Student: The target is a DUF4625 domain-containing protein from Bacteroidales: MLVSCDKDEKADVTKPEIKLNAPKEGAVLKIGDKHGVHFDMDLSDDVMLKSYLIEIHSNFDNHTHTKSGDGTVAFSFKKSYDVSGKKNAHIHHHDIQIPENATPGKYHLMVYCTDAAGNEQRIPERNIVLSKDAPDHDGHHHEH

The starting nanobody is: EVQLVESGGGLVQAGGSLRLSCVASGITSNIDFMAWYRQPPGNERDWVATITPEIDFFADSVKGRFTVSRDNAKNTLYLQMNSLEPEDTATYYCWDIKNNIWGQGTLVTVSS

This is the structural model for those sequences.
């Protein structure tokens, strides 16, 4: 009886792997860049991938490094993407658009990845900065 | 071409302080968008600080102990490191974000 329980369903409990290549920890992203944020990531699962989620939200500390009431809105982003049918996926896009009215300052970027069995992996929160005066190369790293 | 040269590293006892310099040179050099990274022996580069015209911010492991300052006339960025611990032992690099240029690094060794 108990020996048959060793035939568990462990194939369903392995989390996918995430390697977020860009944006880098501490990256500066330009507010209002029409080309979007350079996003580069590798995903893998031992069985089958399903989806990933990108989430960005503000991380303003108690210090008022950015002026409140200046007509800006704290930027937020949350979007899921389909990678079903793959064991490995290389993600490269500029889908994240930071509008011109985004509040400058510190933000967290999160990525979650879910496999077909429902196991979920996430990265540690990635620190990024939104800036109006950032150089364009963050989204235009001559990657042709 | 932009070049970055870090200096000011050395051997210091735990609890001590060091000030690192990063001198930027070249026709298009500036220090508006810079970062400090460090590479502990046998490890990957770790983020230390990001510096912009609007704000400066630091990795949690160094917050409250490290600060930055600029001398725009000398095109030099400084990293002031206080209350150093053995875990701060690393080669420290500055990074010009705009031009994607790294310095050669300066070694900091913190003895217990």
């Amino acid at each position: 009886m108990l020996v048959s329980c060793d035939k568990d369903e462990k194939a369903d409990v392995t989390k996918p792997e995430i390697k977020l290549n860009a944006p880098k920890e501490g990256a500066v992203l330009k507010i209002g860049d029409k080309h979007g944020v350079h996003f580069d990531m590798d995903l893998s699962d031992d069985v089958m991938l399903k989806s990933y989620l990108i989430e960005i939200h503000s991380n303003f500390d108690n210090h008022t490094h950015t002026k409140s009431g200046d007509g800006t809105v704290a930027f937020s982003f949350k979007k899921s993407y389909d990678v079903s049918g793959k064991k490995n996926a290389h993600i490269h896009h500029h889908d994240i658009q930071i509008p011109e009215n985004a509040t400058p300052g510190k933000y967290h970027l999160m990525v979650y990845c879910t496999d077909a069995a429902g196991n979920e992996q996430r990265i540690p929160e990635r620190n990024i900065v939104l800036s109006k005066d950032a150089p364009d190369h963050d989204g235009h790293h001559h990657e042709h | 071409e932009v070049q970055l040269v870090e200096s000011g590293g050395g051997l210091v006892q735990a609890g001590g302080s060091l000030r690192l310099s990063c001198v930027a040179s070249g026709i298009t050099s500036n220090i508006d968008f810079m970062a400090w990274y460090r590479q502990p022996p046998g490890n990957e580069r770790d983020w230390v600080a990001t510096i912009t015209p609007e704000i400066d911010f630091f990795a949690d492991s160094v917050k409250g102990r490290f600060t930055v300052s600029r001398d725009n006339a000398k095109n030099t960025l400084y990293l002031q490191m206080n209350s150093l611990e053995p875990e701060d032992t690393a080669t420290y690099y500055c990074w010009d974000i705009k031009n994607n240029i790294w310095g050669q690094g300066t070694l900091v060794t913190v003895s217990s």

Tutor: The structures and binding effects here are model predictions, and experiments might show something different.

Student: Numbering each chain sequentially, what happens on changing the binder's threonine 50 to tyrosine?

Tutor: It is predicted to be deleterious. Thr50, in CDR2, hydrogen bonds to the backbone of target Gly26, whereas the mutant has no reliable pose. A short side chain reaching the backbone probably leaves little room for a ring.

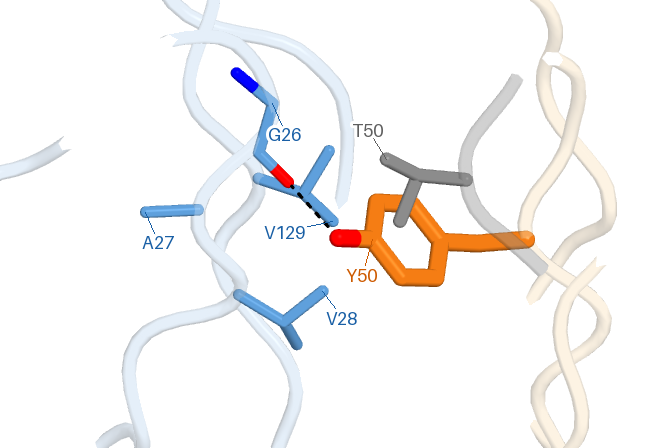
Threonine 50 to tyrosine, with the old side chain gray, the new one orange, and target Gly26, Ala27, Val28 and Val129 blue. In every panel, a dashed line is a polar contact in that particular model; the text counts only contacts that most of the models share.

Student: What about glutamate 54 to lysine, also in CDR2?

Tutor: That is a predicted loss. Glu54 sits near the like charge of target Asp133, but it also hydrogen bonds to target Ser131 and the Lys132 backbone. The lysine mutant cannot be placed confidently, so those bonds may matter more than relieving the repulsion.

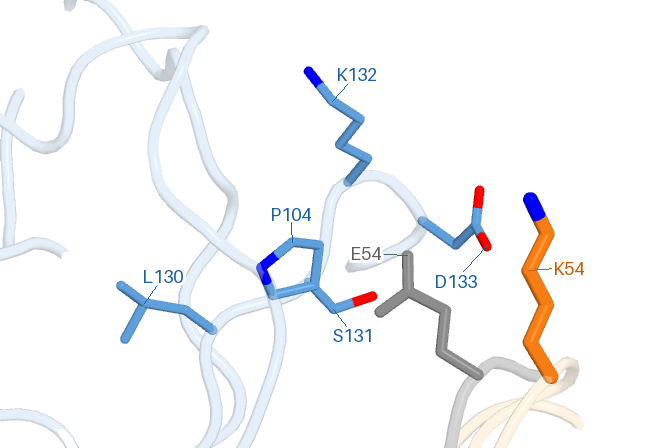
Glutamate 54 to lysine, with target Ser131, Lys132 and Asp133.

Student: And phenylalanine 33 to tyrosine, in CDR1?

Tutor: It comes out behind in the prediction. Phe33 rests against target Val28, Asp133, Ala134 and Pro135, and with tyrosine the binding mode becomes uncertain. The added hydroxyl may be hard to accommodate on this largely nonpolar patch.

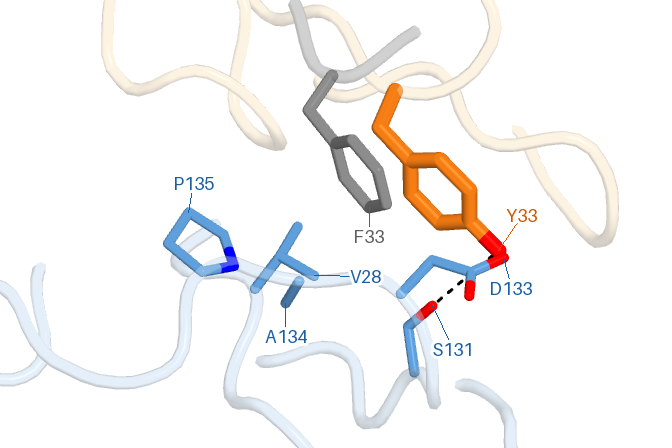
Phenylalanine 33 to tyrosine, with target Val28, Asp133, Ala134 and Pro135.

Student: How does asparagine 100 to threonine fare?

Tutor: It is predicted to be beneficial, and this mutant becomes the template, the design that further replacements build on. Neither side chain at this CDR3 position keeps a steady hold on the target, but binder Ile97 gains contact with target Val28. The effect may be indirect, perhaps through the loop's shape.

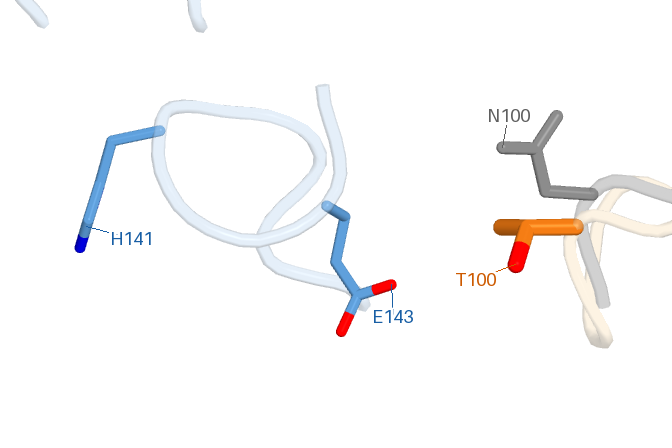
Asparagine 100 to threonine, with target His141 and Glu143.

Student: What does phenylalanine 33 to histidine do?

Tutor: It gives a large predicted loss. No dependable pose replaces the packing of Phe33 on target Val28 and Asp133 through Pro135. Histidine keeps a flat ring but is smaller and more polar, which suggests that a ring alone is not enough.

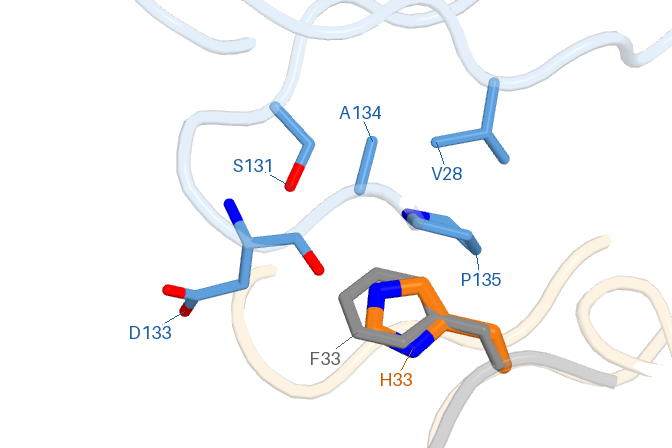
Phenylalanine 33 to histidine, with target Val28 and Asp133 through Pro135.

Student: And isoleucine 55 to valine, in CDR2?

Tutor: The prediction puts it behind the template. Ile55 only grazes target Lys106 and Val129, while valine, one carbon smaller, packs against both. The contacts therefore do not explain the loss.

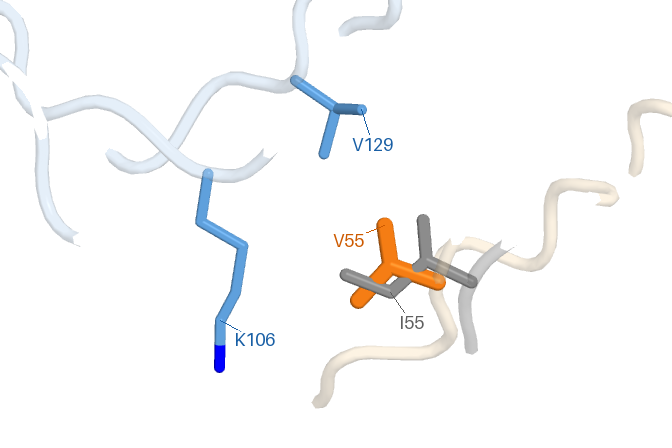
Isoleucine 55 to valine, with target Lys106 and Val129.

Student: What about isoleucine 97 to serine, in CDR3?

Tutor: It is predicted to be strongly deleterious. In the template, Ile97 lies against target Val28 and Pro135, two nonpolar residues that binder Phe33 also covers. The mutant has no trustworthy placement, plausibly because a small, polar serine cannot help shield that patch from water.

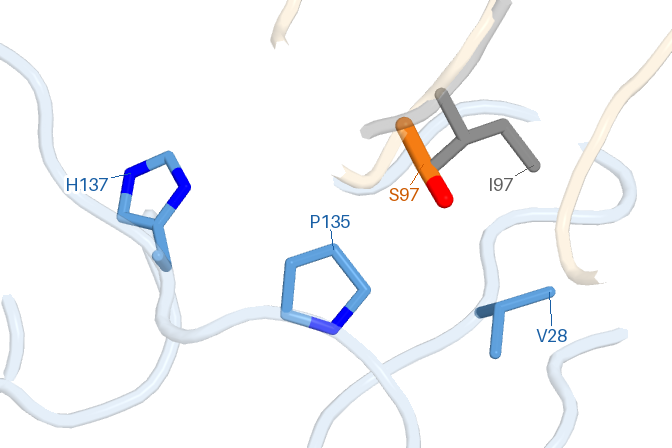
Isoleucine 97 to serine, with target Val28, Pro135 and His137.

Student: How about glutamate 54 to tyrosine?

Tutor: That comes out far behind in the prediction. The template's Glu54 hydrogen bonds to target Ser131, close to Asp133. Tyrosine removes the like charge but, as with lysine, yields no convincing pose. Glutamate's reach and ability to accept hydrogen bonds seem to suit this spot.

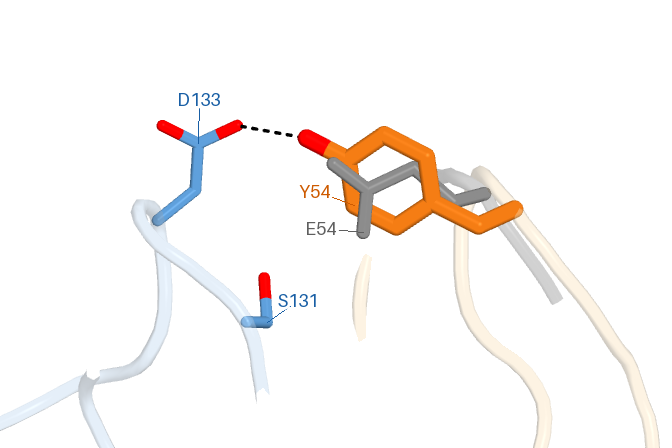
Glutamate 54 to tyrosine, with target Ser131 and Asp133.

Student: And phenylalanine 33 to glutamate?

Tutor: The predicted loss is large, and the mutant's position on the target is unresolved. A carboxylate in place of the ring would face target Val28, Ala134 and Pro135, with the negative Asp133 alongside. Both burying the charge and repelling the aspartate could be costly.

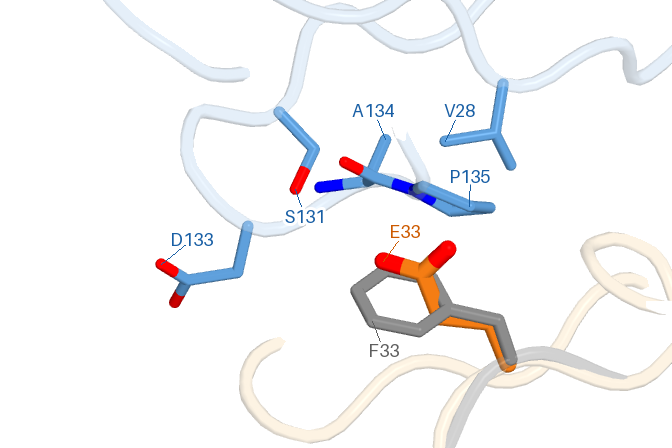
Phenylalanine 33 to glutamate, laid onto the template's pose, with target Val28, Asp133, Ala134 and Pro135.

Student: What happens with phenylalanine 33 to threonine?

Tutor: It too is predicted to be strongly deleterious. The mutant finds no clear binding mode. Threonine is short and partly polar, so it probably cannot span the surface from target Val28 to Pro135 as phenylalanine does.

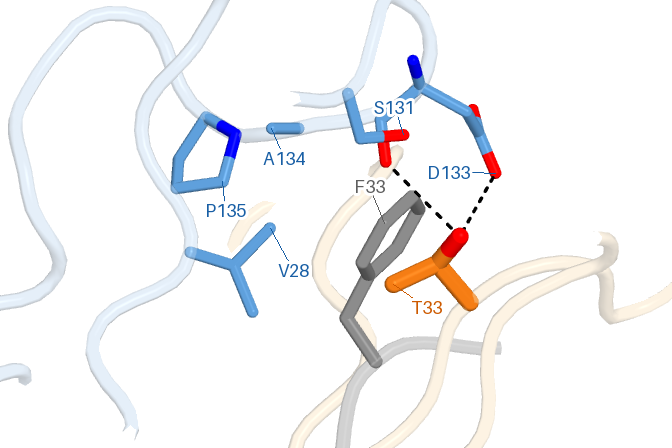
Phenylalanine 33 to threonine, with target Val28, Asp133, Ala134 and Pro135.

Student: What about phenylalanine 57 to lysine, in CDR2?

Tutor: It falls far behind the template in the prediction. Phe57 lies on the target's strands at Lys106, Asn127, Ile128 and Val129, while the mutant cannot be positioned reliably. Lysine would bring a positive charge near target Lys106 and likely give up hydrophobic packing as well.

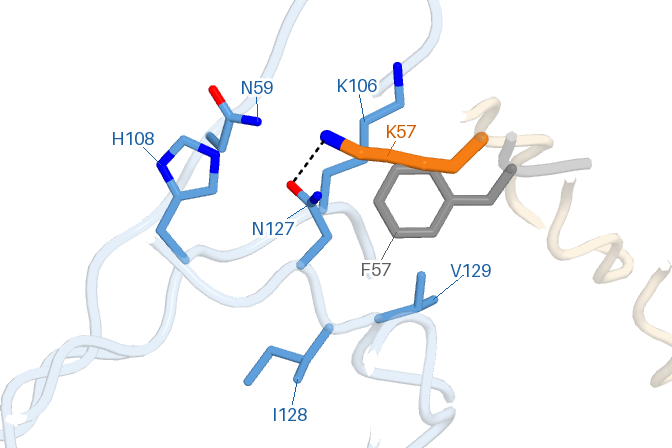
Phenylalanine 57 to lysine, with target Lys106, Asn127, Ile128 and Val129.

Student: And phenylalanine 57 to methionine?

Tutor: This is a predicted gain, so Met57 joins Thr100 in the template. Methionine keeps all four of the ring's target partners and adds Gly26, although binder Ile97 loses its contact with target Val28. A flexible, uncharged chain may follow the strand surface better than a rigid ring.

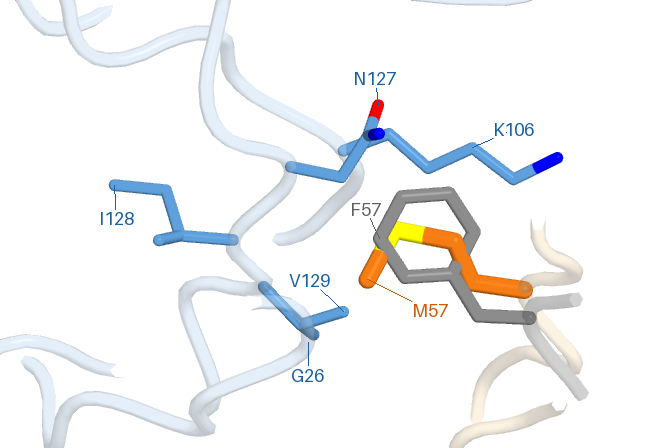
Phenylalanine 57 to methionine, with target Gly26, Lys106 and Asn127 through Val129.

Student: How does phenylalanine 33 to leucine fare?

Tutor: It is predicted to be neutral, and the template keeps Phe33. Leucine only brushes target Val28, Asp133, Ala134 and Pro135, where the ring packs fully. Meanwhile binder Thr52, Pro53 and Glu54 gain contacts with target Ser131, Asp133 and Pro104, respectively. These may compensate, and leucine's purely nonpolar side chain may explain why it is tolerated where the more polar replacements are not.

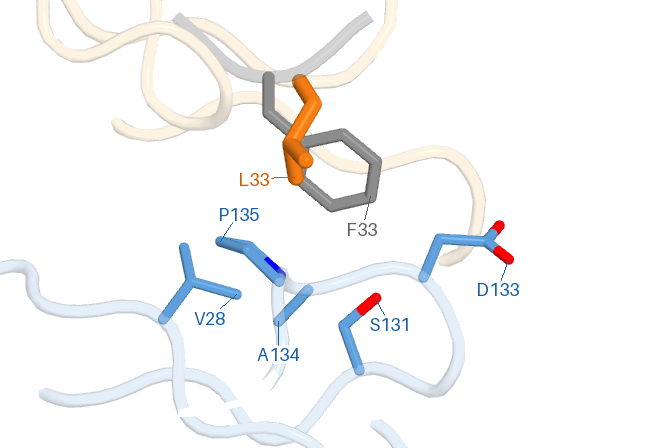
Phenylalanine 33 to leucine, with target Val28 and Asp133 through Pro135.

Student: What does threonine 52 to valine do, in CDR2?

Tutor: It comes out ahead in the prediction and is added to the template. Thr52 packs against target Val28 alone, while valine also reaches Val129 and Ser131. Swapping a hydroxyl for a methyl keeps the shape and plausibly suits the two target valines better. Nearby, binder Glu54 gains packing on target Pro104 and Ser131 and a hydrogen bond to the Lys132 backbone, while binder Ile55 loses contact with target Val129.

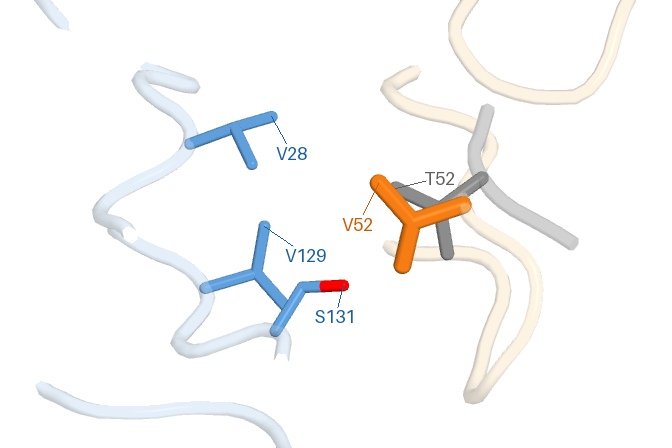
Threonine 52 to valine, with target Val28, Val129 and Ser131.

Student: And isoleucine 55 to tryptophan?

Tutor: That is a large predicted loss. Ile55 rests on target Lys106, whereas tryptophan meets target Thr64, Pro104 and Gly105. The backbone of binder Asp56 gains a hydrogen bond to target Lys106, but binder Val52 loses its contact with target Ser131, and binder Glu54 loses both its hydrogen bond to that serine and its packing on Pro104. The bulky ring appears to make its contacts at its neighbours' expense.

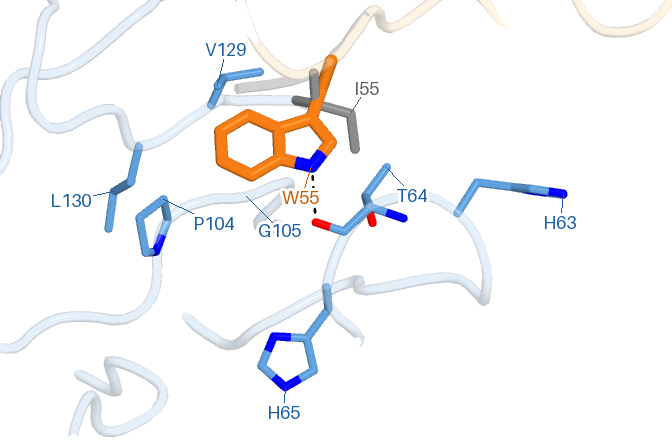
Isoleucine 55 to tryptophan, with target Thr64, Pro104, Gly105 and Val129.

Student: Which design is best overall?

Tutor: The one combining asparagine 100 to threonine, phenylalanine 57 to methionine and threonine 52 to valine. It comes out far ahead of the start in the prediction, with a confidently modelled interface.

Its sequence is: EVQLVESGGGLVQAGGSLRLSCVASGITSNIDFMAWYRQPPGNERDWVATIVPEIDMFADSVKGRFTVSRDNAKNTLYLQMNSLEPEDTATYYCWDIKNTIWGQGTLVTVSS

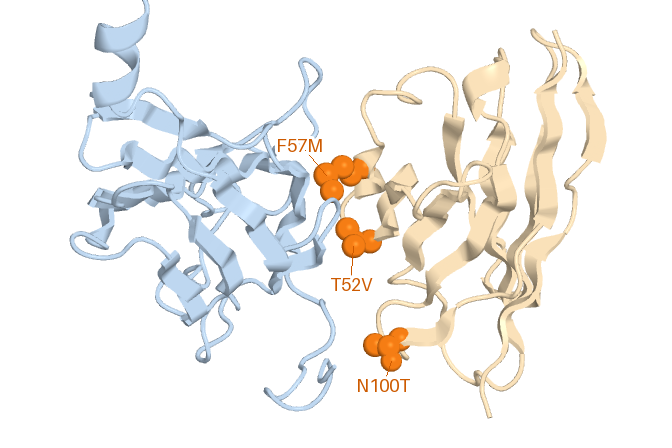
The final complex, with the target pale blue, the binder pale orange, and the side chains of Val52, Met57 and Thr100 as orange spheres.

Student: What does this target want from a binder?

Tutor: The predictions favor well-fitted nonpolar side chains around target Val28 and Val129. On the binder, that means phenylalanine or leucine at 33 facing target Val28 and Pro135, valine at 52 touching both target valines, and methionine at 57 along the strands. They also prefer isoleucine to valine or tryptophan at 55, isoleucine to serine at 97, and threonine to asparagine at 100, the last apparently acting indirectly.

Around that core, they favor keeping the binder's hydrogen bonding residues: Thr50 for the target's Gly26 backbone, and Glu54 for target Ser131 and the Lys132 backbone, despite the nearby Asp133. Binder Trp47, against target Glu25, Gly26 and Asn127, and binder Lys98, against target Pro135, also contribute contacts, though no mutant tests them.

The predictions disfavor polar or charged side chains at 33, lysine at 57, lysine or tyrosine at 54, and large rings at 50 or 55.